# Redesigning a nanobody against a DUF503 protein

The target is a DUF503 domain-containing protein from Chloroflexota.

Target sequence: MIVSVCKLFLILPSRSLKDKRRIVRSLTEKAASRFRISVSEVDSNDVPAAAVIGMSSVSSESRHANSIIDRAIEFIQAERPDIEMMDVERETLTGF

Starting nanobody, numbered sequentially: EVQLVESGGGLVQAGGSLRLSCVASGIIRPIKAVAWYRQPPGNERDWVATIGRTMPLYADSVKGRFTVSRDNAKNTLYLQMNSLEPEDTATYYCWDILRKIWGQGTLVTVSS

All structures and binding changes here are computed predictions, not measurements.

## Round 1

Q: Do M55L and Y58Q, both in CDR2, affect how the nanobody binds?

A: They seem to: predicted binding improves. The starting design has no reliable docking position, whereas now Leu55 grazes the target's Glu84 and Gln58's backbone hydrogen-bonds to the target's Arg15. Neither substitution can be credited alone, and both enter the parent sequence.

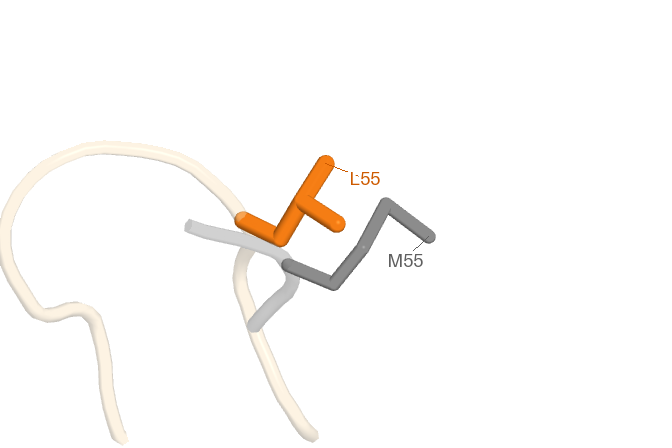
M55L, with the old binder overlaid on the new pose; close-ups show old side chains gray, new ones orange and target residues blue (none is near enough here). These views use one predicted model apiece and draw its polar contacts as dashes; a bond that most other predictions lack is treated as absent in the text.

## Round 2

Q: Can a variant with R53H in CDR2 and L98D in CDR3 out-bind the parent sequence?

A: No, it is predicted to tie, so the parent stays. His53 preserves arginine's contacts with the target's Glu84 and Met86. Asp98 still touches the target's Phe9 but leaves Asp87. The binder's Lys32 may compensate, gaining contacts that include a salt bridge to the target's Glu89.

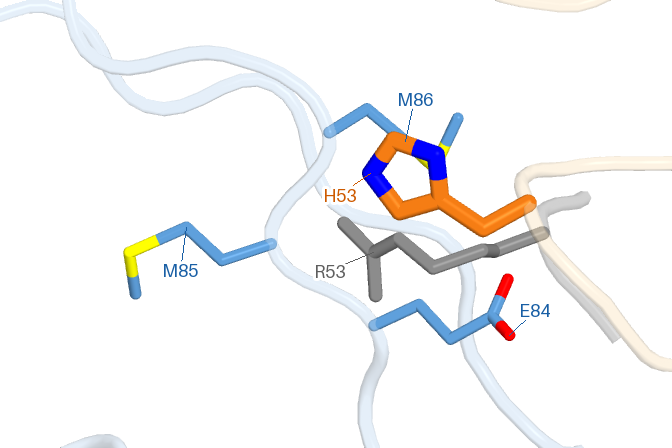
R53H beside the target's Glu84, Met85 and Met86.

## Round 3

Q: Does T54E, in CDR2, improve recognition of the target?

A: No; predicted recognition is unaffected, and Thr54 stays. Glutamate loses threonine's side-chain hydrogen bond to the target's Glu84 but keeps the backbone one, which may matter more.

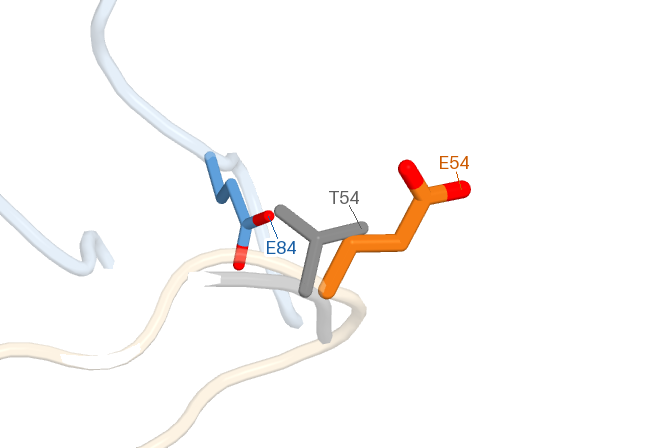
T54E beside the target's Glu84.

## Round 4

Q: What is the net effect of G52W, in CDR2?

A: A large predicted loss in binding, so it is dropped. Gly52 lightly touches the target's Ile11, Glu84 and Met86, but with tryptophan no dependable pose emerges. The bulky ring probably cannot fit where glycine lets the chains approach closely.

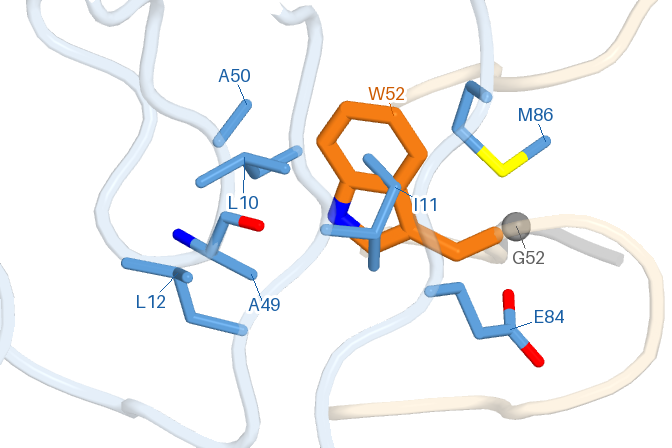
G52W overlaid on the parent's pose, near target residues including Ile11, Glu84 and Met86.

## Round 5

Q: Does pairing G52W with R53F affect binding?

A: It seems to: predicted binding weakens, and the pair is discarded. Arg53's hold on the target's Glu84 and Met86 gives way to an uncertain pose. Phenylalanine evidently does not make up for the tryptophan.

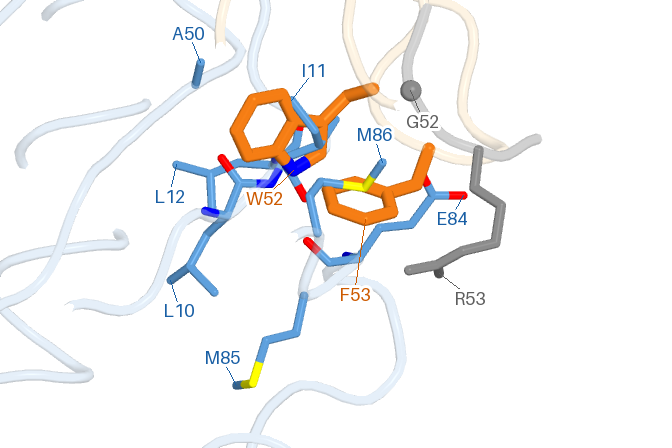
G52W and R53F overlaid on the parent's pose, near target residues including Ile11, Glu84 and Met86.

## Round 6

Q: Can the CDR2 variant L57R out-bind the parent sequence?

A: No, it falls short in the prediction, and Leu57 stays. Leucine lies against the target's Pro13, Ser14 and Arg15. Arginine keeps Pro13, reaches Ala49 and hydrogen-bonds to Asp82's backbone, but leaves the other two. Its positive charge may sit poorly near the target's Arg15.

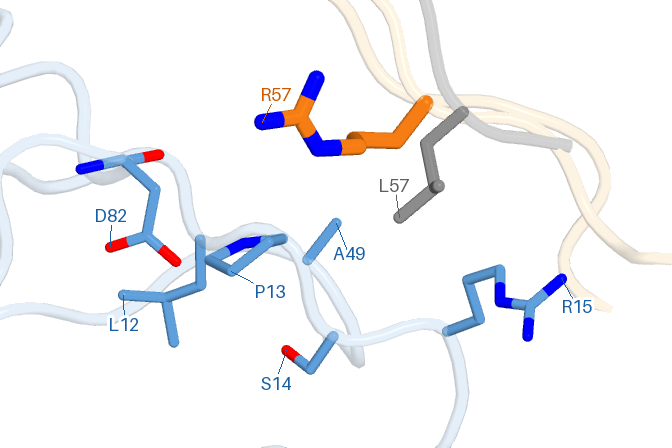
L57R near target residues including Pro13, Arg15, Ala49 and Asp82.

## Round 7

Q: Do G52Y and the CDR3 substitution I97N improve recognition?

A: No, predicted recognition worsens sharply, and neither is kept. The nanobody no longer docks convincingly. Tyrosine may crowd position 52, while polar asparagine replaces the isoleucine resting on the target's Ala50. Either could be responsible.

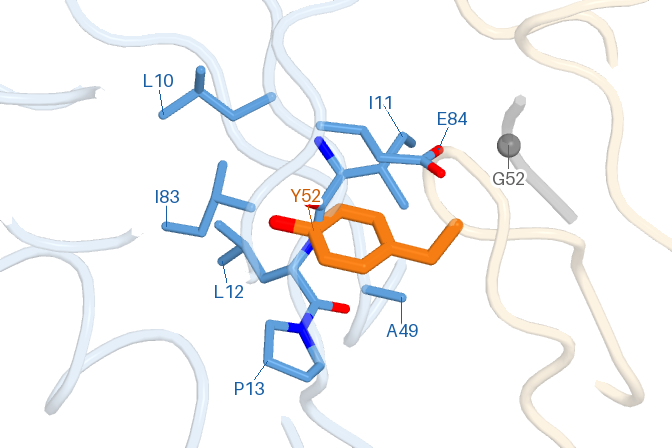
G52Y overlaid on the parent's pose, near target residues including Ile11 and Glu84.

## Round 8

Q: What is the net effect of L55F with K100S, in CDR3?

A: A predicted loss in binding, leaving the parent unchanged. Leu55 and Lys100 only brush the target's Glu84 and Asp43, respectively, yet the variant has no trustworthy pose. Such faint contacts do not explain the loss.

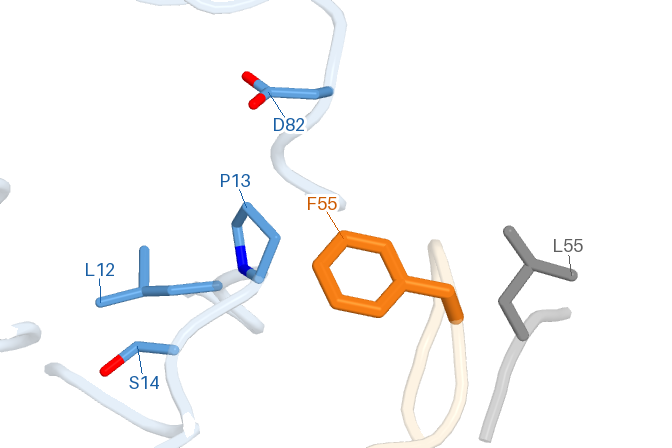
L55F overlaid on the parent's pose, near the target's Leu12, Pro13, Ser14 and Asp82.

## Round 9

Q: Do L55H and L57W affect binding?

A: They don't appear to in the prediction, so neither is adopted. His55 makes a backbone hydrogen bond to the target's Glu84. Trp57 keeps the target's Pro13, trades Ser14 and Arg15 for Leu12 and Ala49, and hydrogen-bonds to Leu12's backbone. Gains and losses may cancel.

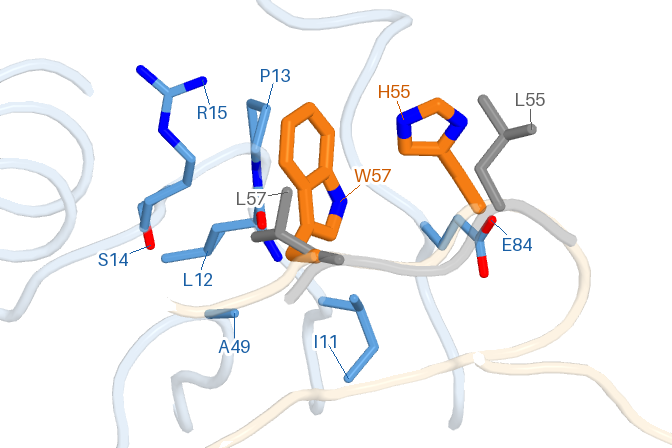
L55H and L57W near target residues including Leu12, Pro13, Ala49 and Glu84.

## Round 10

Q: Can a variant with K32I in CDR1 and T50D in CDR2 out-bind the parent sequence?

A: No, it is predicted to fall far short, with no credible pose, and is dropped. Isoleucine cannot form Lys32's salt bridge with the target's Asp87, and aspartate brings charge to where Thr50 meets the target's nonpolar Ala49. Both are plausible costs.

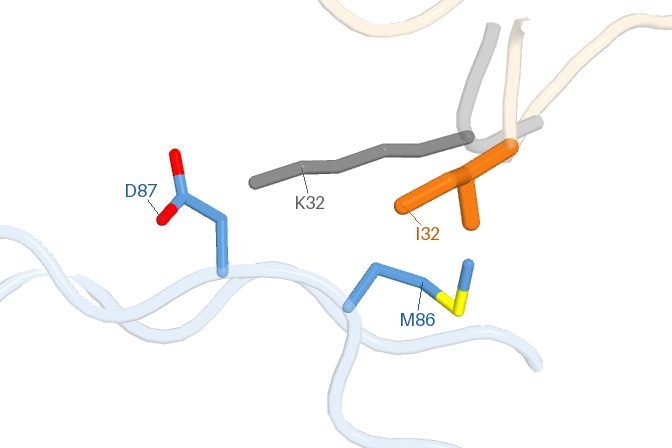
K32I overlaid on the parent's pose, near the target's Met86 and Asp87.

## Round 11

Q: Do T50V and L98K improve recognition?

A: Yes, predicted recognition improves, and both join the parent sequence. Val50, threonine's nonpolar lookalike, stays against the target's Ala49. Lys98 retains leucine's contact with the target's Phe9 and adds salt bridges to Asp87 and Glu89. Lysine's carbon chain and charged tip seem suited to this mixed patch, though valine may contribute too.

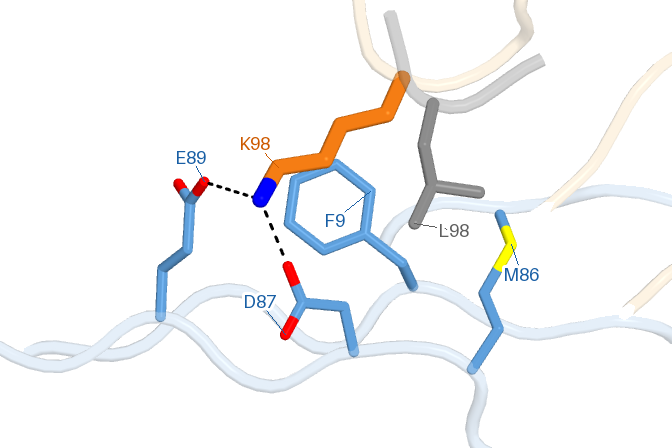
L98K near the target's Phe9, Met86, Asp87 and Glu89.

## Round 12

Q: What is the net effect of Q58Y with K98I?

A: A predicted loss in binding, so both are set aside. Ile98 touches the target's Phe9 and Asp87 but cannot form salt bridges. Restoring Tyr58 loses the backbone hydrogen bond to the target's Arg15, and neighboring contacts shift. The blame cannot be divided.

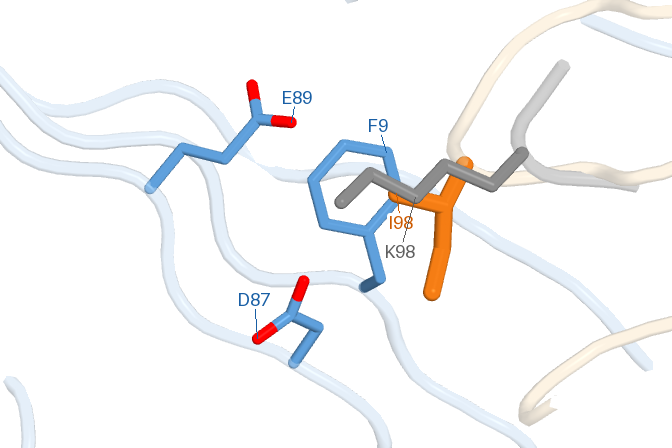
K98I near the target's Phe9, Asp87 and Glu89.

## Round 13

Q: Does L57V affect binding?

A: It seems to: predicted binding improves, and Val57 is carried forward. Valine gives up the target's Pro13 and Ser14, keeps Arg15 and gains Ala49. The binder's Trp47 now meets the target's Val47, and Leu55 presses on the target's Glu84. A smaller side chain may let its neighbors settle closer.

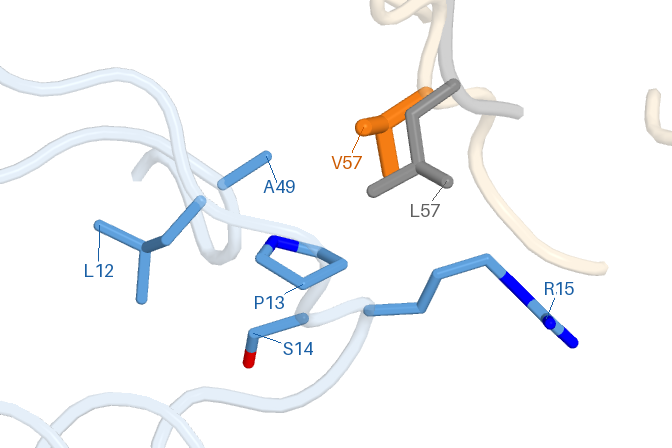
L57V near target residues including Pro13, Arg15 and Ala49.

## Round 14

Q: Can a variant with V50P and R53D out-bind the parent sequence?

A: No, it falls far short in the prediction and is discarded. Pro50 keeps the target's Ile11 and Ala49 but loses Val47. Asp53 loses arginine's hydrogen bond to the target's Met85 backbone and puts negative charge beside Glu84, to which the binder's Leu55 no longer hydrogen-bonds. Repulsion, proline's rigidity or both may disturb CDR2.

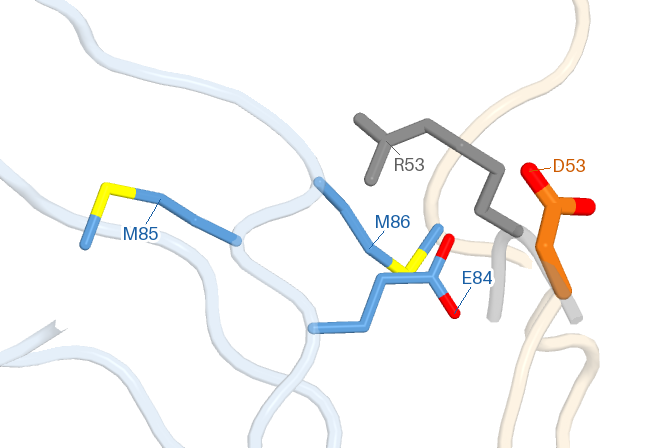
R53D beside the target's Glu84, Met85 and Met86.

## Round 15

Q: Does P56R, in CDR2, improve recognition?

A: Yes, predicted recognition improves, and Arg56 enters the parent sequence. Neither proline nor arginine touches the target consistently, so direct contacts do not explain this. The loop may adjust: the binder's Ala33 and Lys98 gain packing against the target's Ile11 and Asp87, respectively, while Trp47 and Arg53 lose some contact.

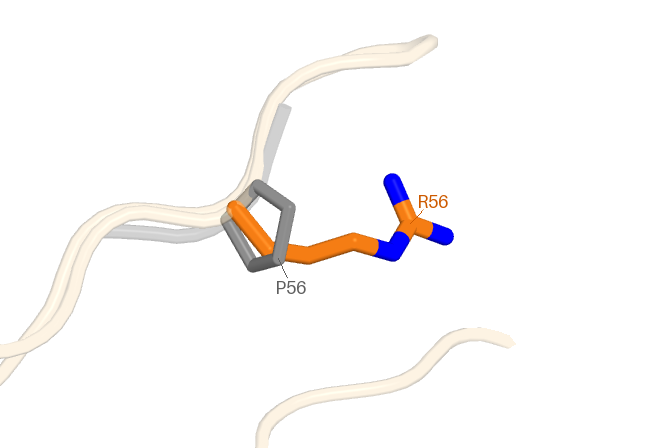
P56R, with no target residue near enough to draw.

## Round 16

Q: What is the net effect of K32R with G52D?

A: A predicted loss in binding, so the parent stands. Arg32 hydrogen-bonds to the target's Met86 backbone but lacks lysine's salt bridge to Asp87. Asp52 touches the target's Ile11 while bringing like charge near Glu84. Either change could hurt.

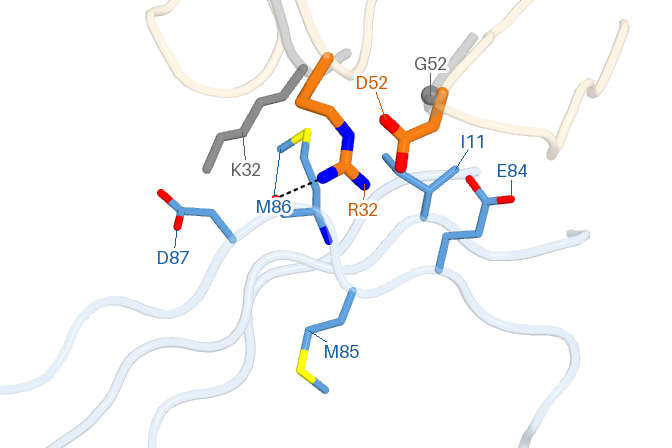
K32R and G52D near target residues including Ile11, Glu84, Met86 and Asp87.

## The resulting design

The best design carries T50V, M55L, P56R, L57V, Y58Q and L98K. It has a well-defined modelled interface and is predicted to bind far better than the start.

Final sequence: EVQLVESGGGLVQAGGSLRLSCVASGIIRPIKAVAWYRQPPGNERDWVAVIGRTLRVQADSVKGRFTVSRDNAKNTLYLQMNSLEPEDTATYYCWDIKRKIWGQGTLVTVSS

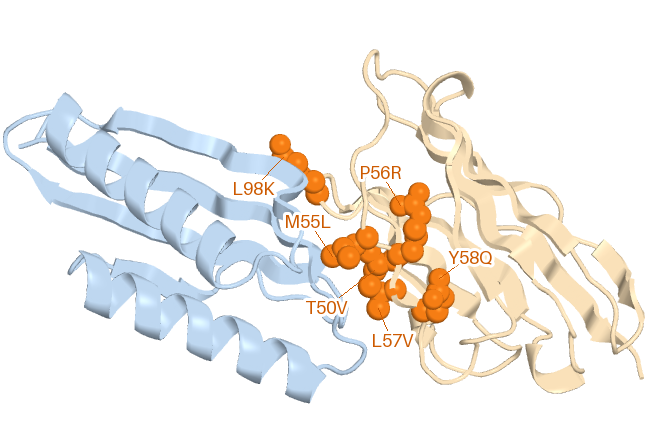
The final complex, target pale blue and binder pale orange, with substituted side chains as orange spheres.

## What this target wants

The predictions favor lysines at binder positions 32 and 98, facing the target's acidic strand. Both pair with the target's Asp87, and Lys98 also reaches Glu89 and Phe9. Binder residues 53 to 55 hold the target's Glu84 through backbone hydrogen bonds, which tolerate some side-chain changes.

Elsewhere they favor modest nonpolar side chains: the binder's Ala33, Val50 and Leu55 around the target's Ile11, Val57 against its Arg15 and Ala49, and Ile97 on its Ala50. The binder's Trp47 and Asp60 also engage the target's Arg15, and Trp95 covers its Val47. Arginine is preferred to proline at binder position 56, apparently indirectly.

The predictions argue against replacing the binder's Gly52, especially with a large ring, and against arginine at 57. With less certainty, because these substitutions came in pairs, they also disfavor aspartate at 50 or 53, proline at 50, and giving up the lysine salt bridges.